# Edits to a nanobody against peptidyl-tRNA hydrolase

The target is a metazoan peptidyl-tRNA hydrolase: MNNSSALVQYVIIRKDLINVLKWTAGAIIAQACHATAAVVHTFKDDPITVEYLKDLDSMHKIVLEIPDEESIKTLVNQLSENGIKHKLWIEKPENIPTCLVLKPYPKEEVQSYFKKLKLFKV

The starting nanobody is: EVQLQASGGGLVQAGGSLRLSCAASRSILSFESTGWYRQAPGKQRELVASIRRNGFTYYPDSVKGRFAISRDNAENTVYLQMNSLKPEDTAVYYCNTFTDDAQSFWGQGTQVTVSS

Predicted structure:
């Protein structure tokens, strides 16, 4: 178990929202904002969340893309099985998952779940 | 409800060591995480170590390499081994648990005083 002190939030966005559903950049950004606000609020008393928020000018995020709804649901199941706390944003009225955000974690604790994913690019 | 009892504080000379204990009223593995905080007079409470259910530990840079958190699941107890103590480590030390339903519980503090 390493002792890395680098705290991050992973933000996972479905690329098919752009490539297939043709959502605008603003709509995509809103998904990430929703999921991030929700996860931070839900876990506001978690000791790592408290530590992460002590420097509001240094709240690092790693934003990755994932191909589609099946892929993001599979990842969510894996995180849930391993007790990794997160928020999957379900956008209404479409009622589809759009964005997955972890609460703050030491990067090395959770990075293995994401090592096959690429940085999000438009 | 969760009851936590911290102990093991005291007076120690700089360079010395202390081991703090936090006994919990429930299994340590029933919590999402357990951790140690400290608060010196006039300062904000700060995290010094945490251990997650899966065993992953976290330390801020101020104590990394000097402090070690561990647990004994059979005794429902979490420990903080503090080595190479410095006068700036002087504080009241608190243990804390965080549950799966996002609730936080705190123990009574134990005083650690490091003299030069």
């Amino acid at each position: 178990m390493n002792n890395s002190s680098a705290l991050v939030q992973y933000v996972i966005i479905r690329k098919d929202l752009i490539n297939v559903l043709k959502w605008t950049a603003g709509a995509i950004i809103a998904q990430a904002c929703h999921a991030t606000a929700a996860v931070v609020h839900t876990f506001k008393d978690d000791p790592i969340t408290v530590e992460y928020l002590k420097d509001l000018d240094s709240m690092h995020k790693i934003v990755l893309e994932i191909p589609d709804e099946e892929s993001i649901k599979t990842l969510v199941n894996q995180l849930s099985e391993n007790g990794i706390k997160h928020k999957l944003w379900i956008e209404k009225p479409e009622n589809i998952p759009t964005c997955l955000v972890l609460k703050p974690y030491p990067k090395e604790e959770v990075q293995s779940y994401f090592k096959k994913l690429k940085l999000f690019k438009v | 409800e969760v009851q936590l009892q911290a102990s093991g504080g005291g007076l120690v000379q700089a360079g010395g060591s202390l081991r703090l204990s936090c006994a919990a009223s429930r299994s340590i593995l029933s919590f999402e995480s357990t951790g140690w905080y400290r608060q010196a007079p006039g300062k904000q409470r700060e995290l010094v170590a945490s251990i997650r259910r899966n065993g992953f530990t976290y330390y801020p840079d101020s104590v990394k390499g000097r402090f070690a958190i561990s647990r004994d699941n059979a005794e429902n107890t979490v420990y903080l081994q503090m080595n190479s103590l410095k006068p700036e480590d002087t504080a009241v030390y608190y243990c804390n648990t965080f549950t799966d339903d996002a609730q936080s519980f705190w123990g009574q503090g134990t005083q650690v005083t490091v003299s030069s």

Every structure and every change in binding described here is computed rather than measured.

## F98->N

Binder F98 (numbered sequentially along the chain) lies in CDR3 and rests against target F43, D45, D46 and P47. Replacing it with asparagine is predicted to impair binding relative to the starting sequence, which remains the current lead. The design has no reliable placement on the target, but a small polar amide probably cannot cover the surface that the ring does.

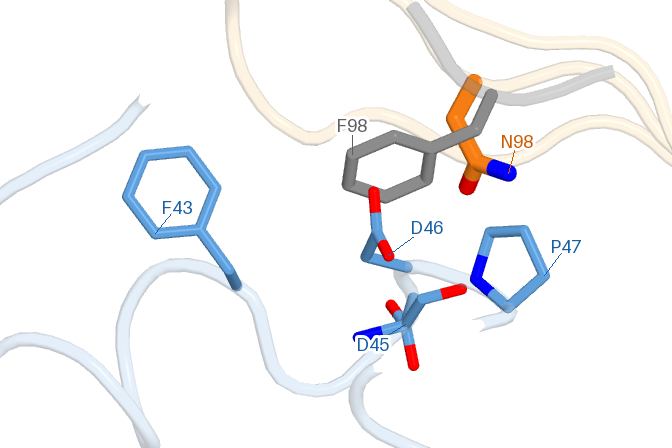
F98->N beside target F43, D45, D46 and P47, with the old side chain gray, the new one orange and target residues blue. The close-ups each come from a single predicted structure, whose polar contacts are dashed; some don't hold up in repeat predictions, and the text doesn't count them.

## F98->H/S104->N

Histidine replaces the same ring, while asparagine replaces CDR3 S104, which only grazes target D45. Predicted binding is essentially unchanged, and the edits are not kept. H98 retains D45, D46 and P47 but loses F43, N104 still grazes D45, and binder Y37 and L47 leave target P47. A flat ring of similar size may supply much of the packing needed here.

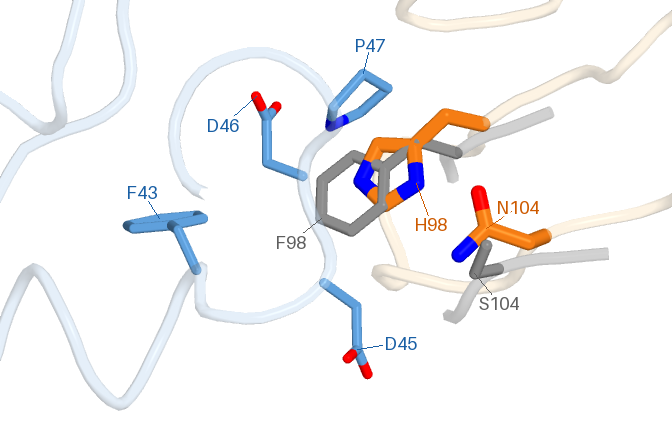
F98->H/S104->N with target F43, D45, D46 and P47.

## D100->Y

D100 in CDR3 forms a salt bridge with target K85. With tyrosine in its place, the design is expected to be a much weaker binder than the current lead. Its contacts are uncertain, although a neutral phenol cannot provide the opposite charge that the lysine presumably favors.

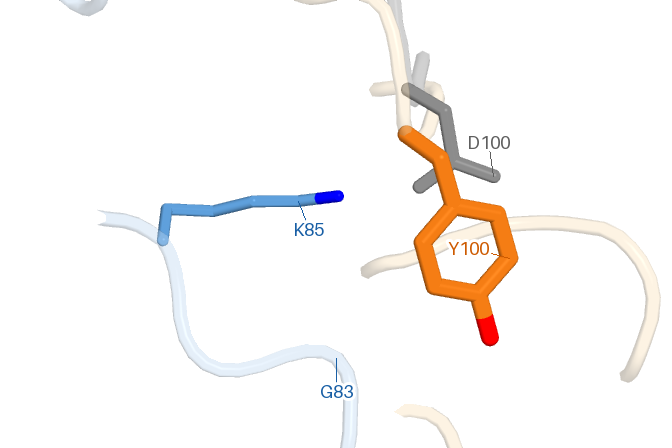
D100->Y near target G83 and K85.

## F98->T

Threonine takes the place of binder F98, the ring lying across target F43 and D45 to P47. This edit is expected to hurt badly. No dependable arrangement of the complex emerges; a short, branched side chain is probably a poor substitute for a broad face against proline.

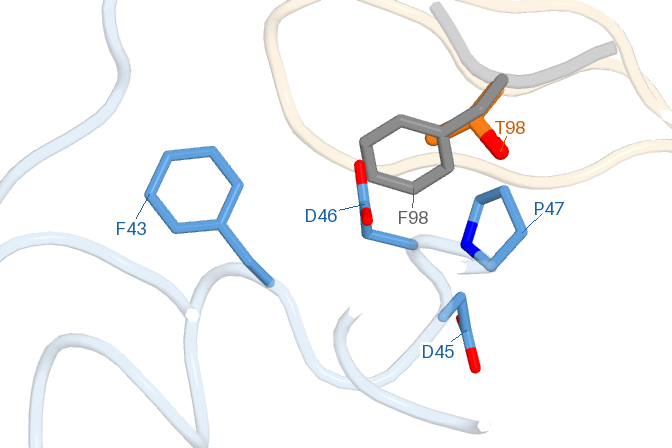
F98->T alongside target F43, D45, D46 and P47.

## Y58->E

CDR2 Y58, which contacts target L7, I48, E51 and P106, becomes glutamate. The change is predicted to impair binding severely. Where the glutamate sits is unresolved, but it would bring a charge to a largely nonpolar patch and could also repel E51.

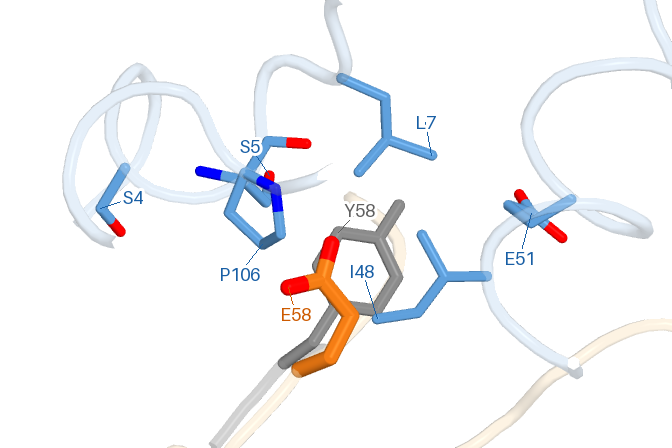
Y58->E among target residues including L7, I48, E51 and P106.

## F56->R

F56 in CDR2 lies against target P106, E108 and E109, and this design substitutes arginine. A far weaker binder is expected, with no trustworthy model of its contacts. Despite the two nearby glutamates, a positive charge apparently does not make up for a ring that covers the proline and the glutamates' carbon atoms.

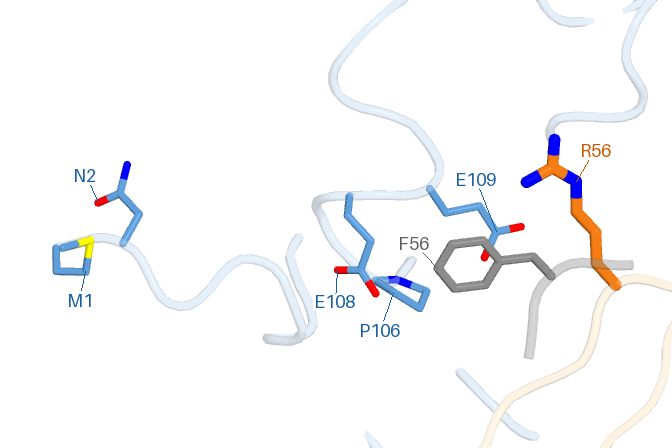
F56->R with target P106, E108 and E109.

## D100->A

Alanine removes the carboxylate through which binder D100 pairs with target K85. The edit is expected to hurt, and the nanobody cannot be positioned with confidence. Because alanine is too small to crowd anything, the result points to the lost charge pair as a cost in itself.

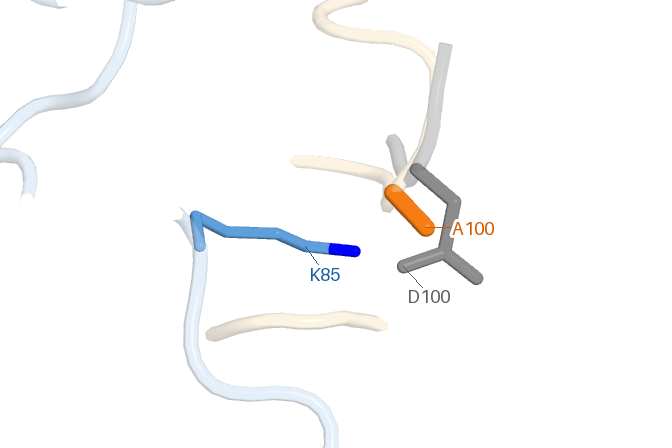
D100->A next to target K85.

## F56->M

Here methionine replaces binder F56 over target P106, E108 and E109. Compared with the current lead, the design is expected to be a much weaker binder. Its geometry is uncertain, but hydrophobicity alone seems insufficient, perhaps because a flexible chain lacks the ring's rigid, flat surface.

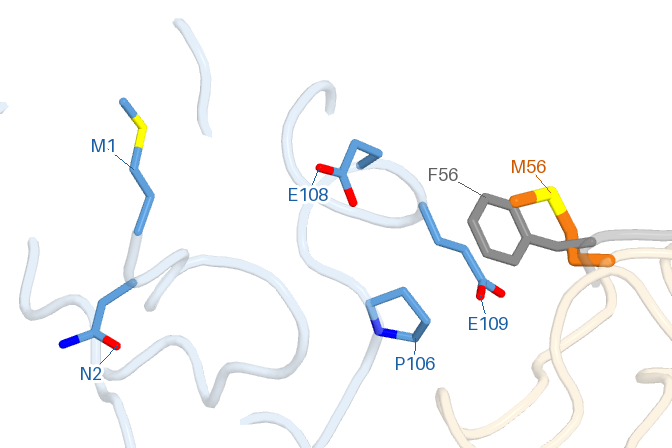
F56->M beside target P106, E108 and E109.

## N54->I/G55->R

Two CDR2 neighbors change together: N54, which brushes target E109, and G55, which has no consistent target contact. The pair is predicted to impair binding greatly and yields no reliable complex. The old contacts do not explain so large an effect. Asparagine and glycine often support tight turns, so the loop's shape may suffer, though neither edit can be singled out.

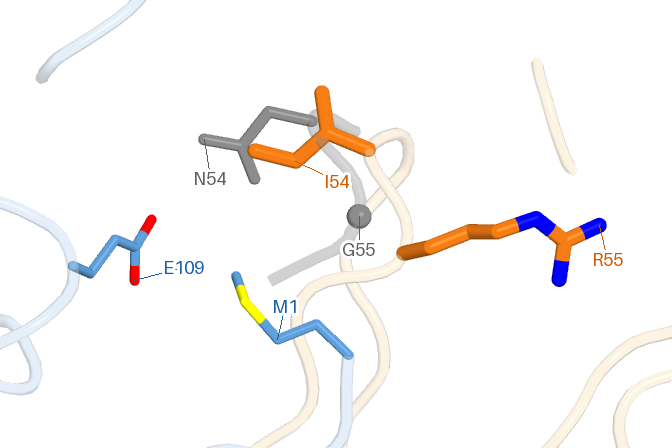
N54->I/G55->R with target M1 and E109.

## D100->I

Isoleucine replaces binder D100, the salt-bridge partner of target K85. It is expected to hurt severely, and the new contacts cannot be assigned. Both isoleucine and tyrosine fare worse than alanine, which suggests that bulk adds a penalty to the loss of charge.

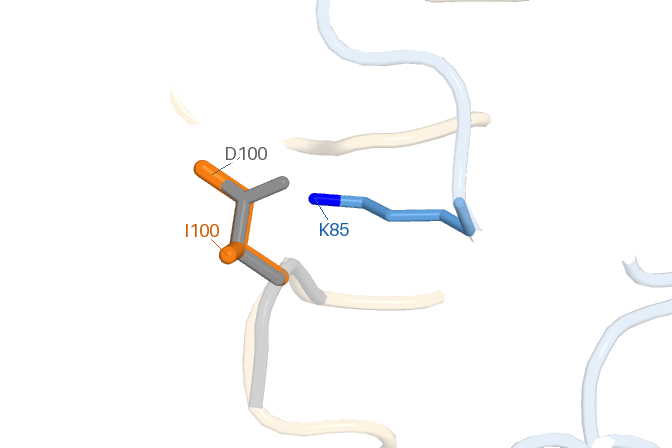
D100->I near target K85, with the variant overlaid on the current lead's pose.

## F56->A

This edit trims binder F56 to a methyl group, removing the ring that meets target P106, E108 and E109. The result is expected to be a far weaker binder. No clear binding mode is found, and alanine probably leaves this patch uncovered.

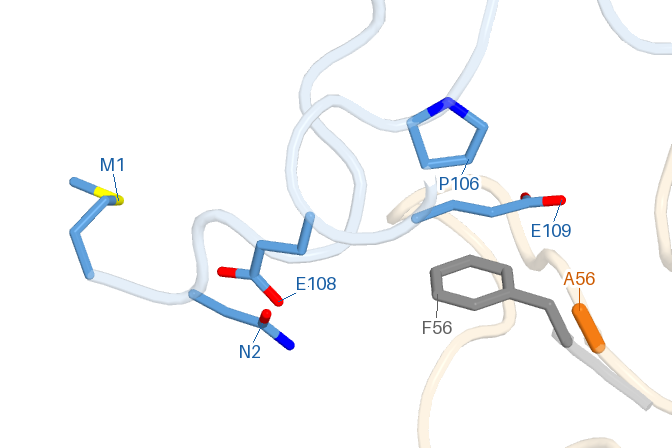
F56->A near target P106, E108 and E109.

## N54->I/F98->Y

Isoleucine replaces binder N54, at the fringe of target E109, while binder F98 gains a hydroxyl beside target F43, D45, D46 and P47. Together the edits are predicted to impair binding, leaving the interface poorly defined. The hydroxyl may fit badly, or isoleucine may disturb CDR2; this design cannot separate the two.

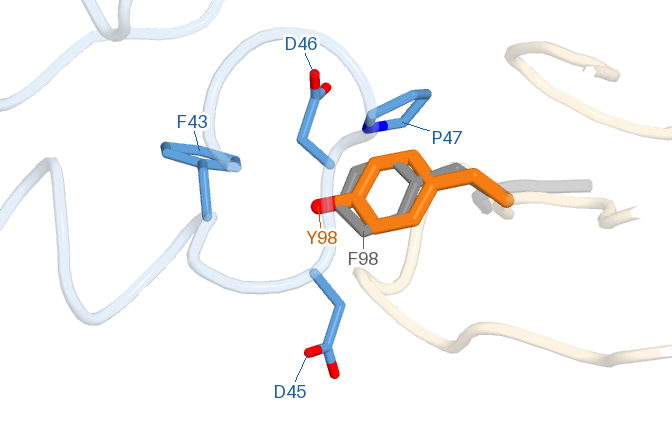
F98->Y with target F43, D45, D46 and P47.

## F56->Y

Tyrosine adds a hydroxyl to the binder's F56 ring, which sits on target P106, E108 and E109. The edit is expected to hurt greatly. Without a dependable structure the cause is speculative, but the site may have no room for the extra polar group. Aromatic character alone does not appear to suffice.

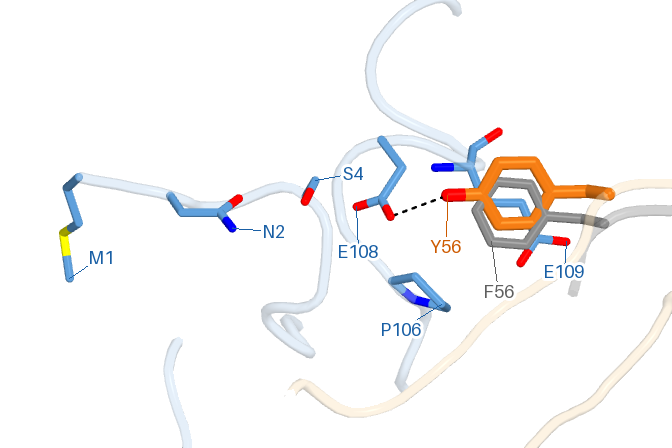
F56->Y alongside target P106, E108 and E109.

## S33->R/Y59->Q

CDR1 S33, in glancing contact with target P47, becomes arginine, and CDR2 Y59, which rests on target N3, becomes glutamine. A much weaker binder is expected, and its placement is unresolved. Arginine might crowd the region around P47, although losing the tyrosine could also contribute.

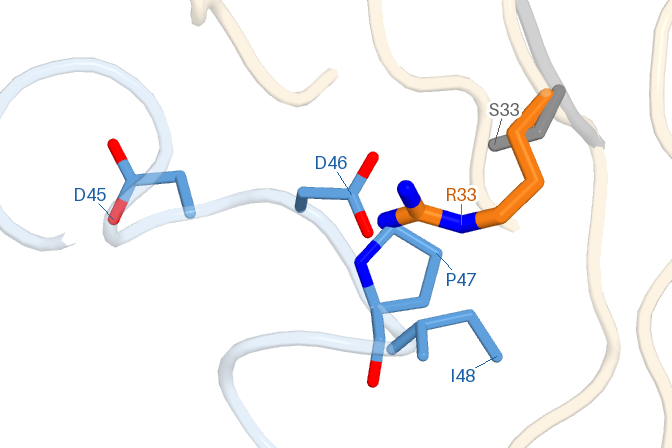
S33->R near target D45, D46, P47 and I48, with the variant overlaid on the current lead's pose.

## F56->V

Valine is substituted for binder F56 at the patch formed by target P106, E108 and E109. This is predicted to impair binding severely, and no credible contacts can be read. Valine probably lacks the reach of the ring. Taken with arginine, methionine, alanine and tyrosine, it suggests that the site selects for phenylalanine's particular shape and nonpolar edge.

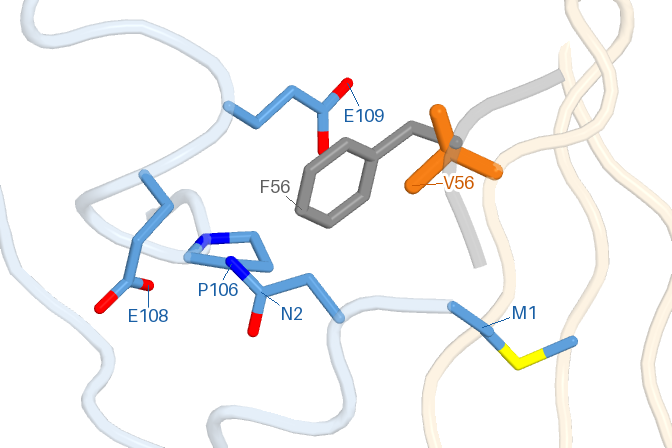
F56->V with target P106, E108 and E109.

## A102->K

A102 in CDR3 only just reaches target T42. With lysine there, the design is expected to be a much stronger binder, and it becomes the current lead.

K102 lies against target T42 and F43, and binder N54 gains a hydrogen bond to target E109. Meanwhile, binder Y37 and L47 lose target P47, and binder F98 loses target F43. The likely benefit is reach, since lysine's long hydrocarbon stem can meet a helix surface that alanine hardly touches. Its charge may also suit the acidic D45 and D46 nearby on the target, but no salt bridge to them is seen.

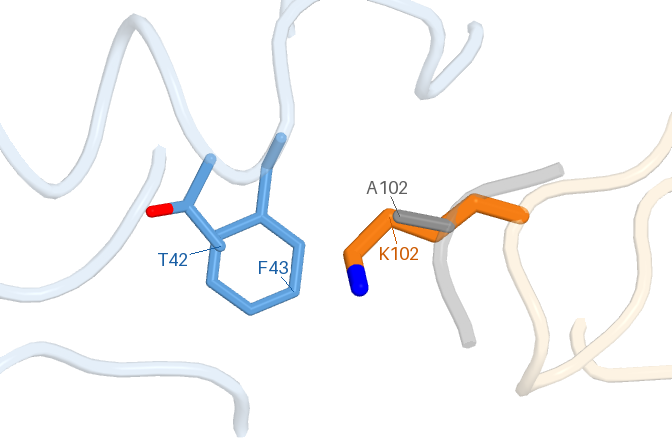
A102->K beside target T42 and F43.

## E32->D/Y59->V

With K102 in place, CDR1 E32, close to the like-charged target D46, shortens to aspartate. Binder Y59, which has no persistent target contact in the current lead, becomes valine. The pair is expected to help, and both edits are carried forward.

D32 remains near D46, V59 skims target N3 and S4, and the hydrogen bond from binder N54 to target E109 disappears. These contacts do not account for the gain. A shorter acid might ease the repulsion, but neither edit is tested alone.

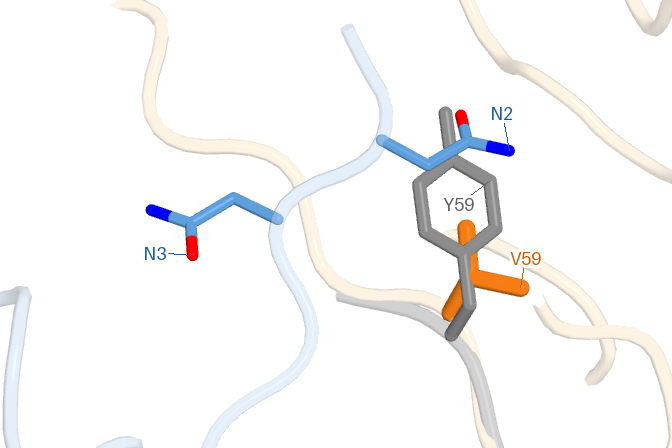
Y59->V near target N2 and N3.

## S50->F

CDR2 S50 makes only marginal contact with target I48. Phenylalanine at this position is predicted to improve binding over the current lead, and the edit is kept.

F50 contacts both I48 and P106 of the target, and the nanobody shifts. In its framework, Y37 regains target P47, while L47 meets target I48 and forms a backbone hydrogen bond with target E51. Binder Y58 gives up I48. The new ring plausibly fills a nonpolar space between helix and loop that serine leaves open, although some of the benefit may come from the shift.

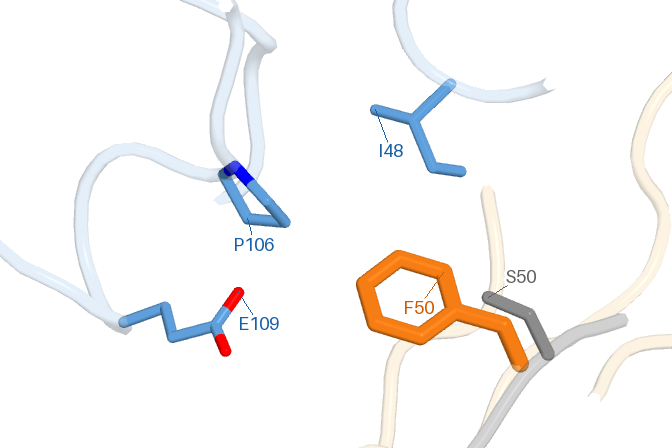
S50->F with target I48, P106 and E109.

## What the target wants from a binder

The best design overall carries E32->D/S50->F/Y59->V/A102->K and is expected to be a much stronger binder than the starting nanobody. Its sequence is: EVQLQASGGGLVQAGGSLRLSCAASRSILSFDSTGWYRQAPGKQRELVAFIRRNGFTYVPDSVKGRFAISRDNAENTVYLQMNSLKPEDTAVYYCNTFTDDKQSFWGQGTQVTVSS

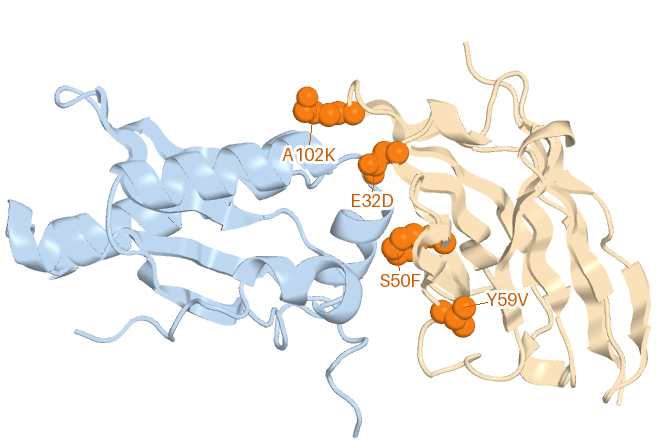
The final complex, with the target pale blue, the binder pale orange and side chains that differ from the start as orange spheres.

The predictions favor flat rings over the target's two interface prolines. In the confidently modelled final complex, binder F50, F56 and Y58 gather around target P106, with F50 also covering I48, while binder F98 spans target F43 and D45 to P47. Position 56 prefers phenylalanine to every alternative tried. Position 98 also favors it, though histidine appears tolerated alongside S104->N. Binder Y37, N96 and W106 add packing around target P47, and framework Q44, R45 and L47 extend the interface along the target helix bearing E51 and K54.

Around this core, the predictions favor an acid at binder position 100 to pair with target K85, and a long side chain, here lysine, at 102 to reach target T42 and F43. Binder R52 forms a salt bridge with target E109 in both the starting and final complexes, although no edit tests it.

The predictions disfavor small polar residues at 98, an acid at 58 and neutral replacements at 100, especially bulky ones. The paired edits N54->I/G55->R, N54->I/F98->Y and S33->R/Y59->Q are also disfavored, with individual blame unresolved. The clearest predicted gains come from preserving the existing rings and salt bridges while enlarging residues 50 and 102 toward nonpolar target surface just beyond their original reach.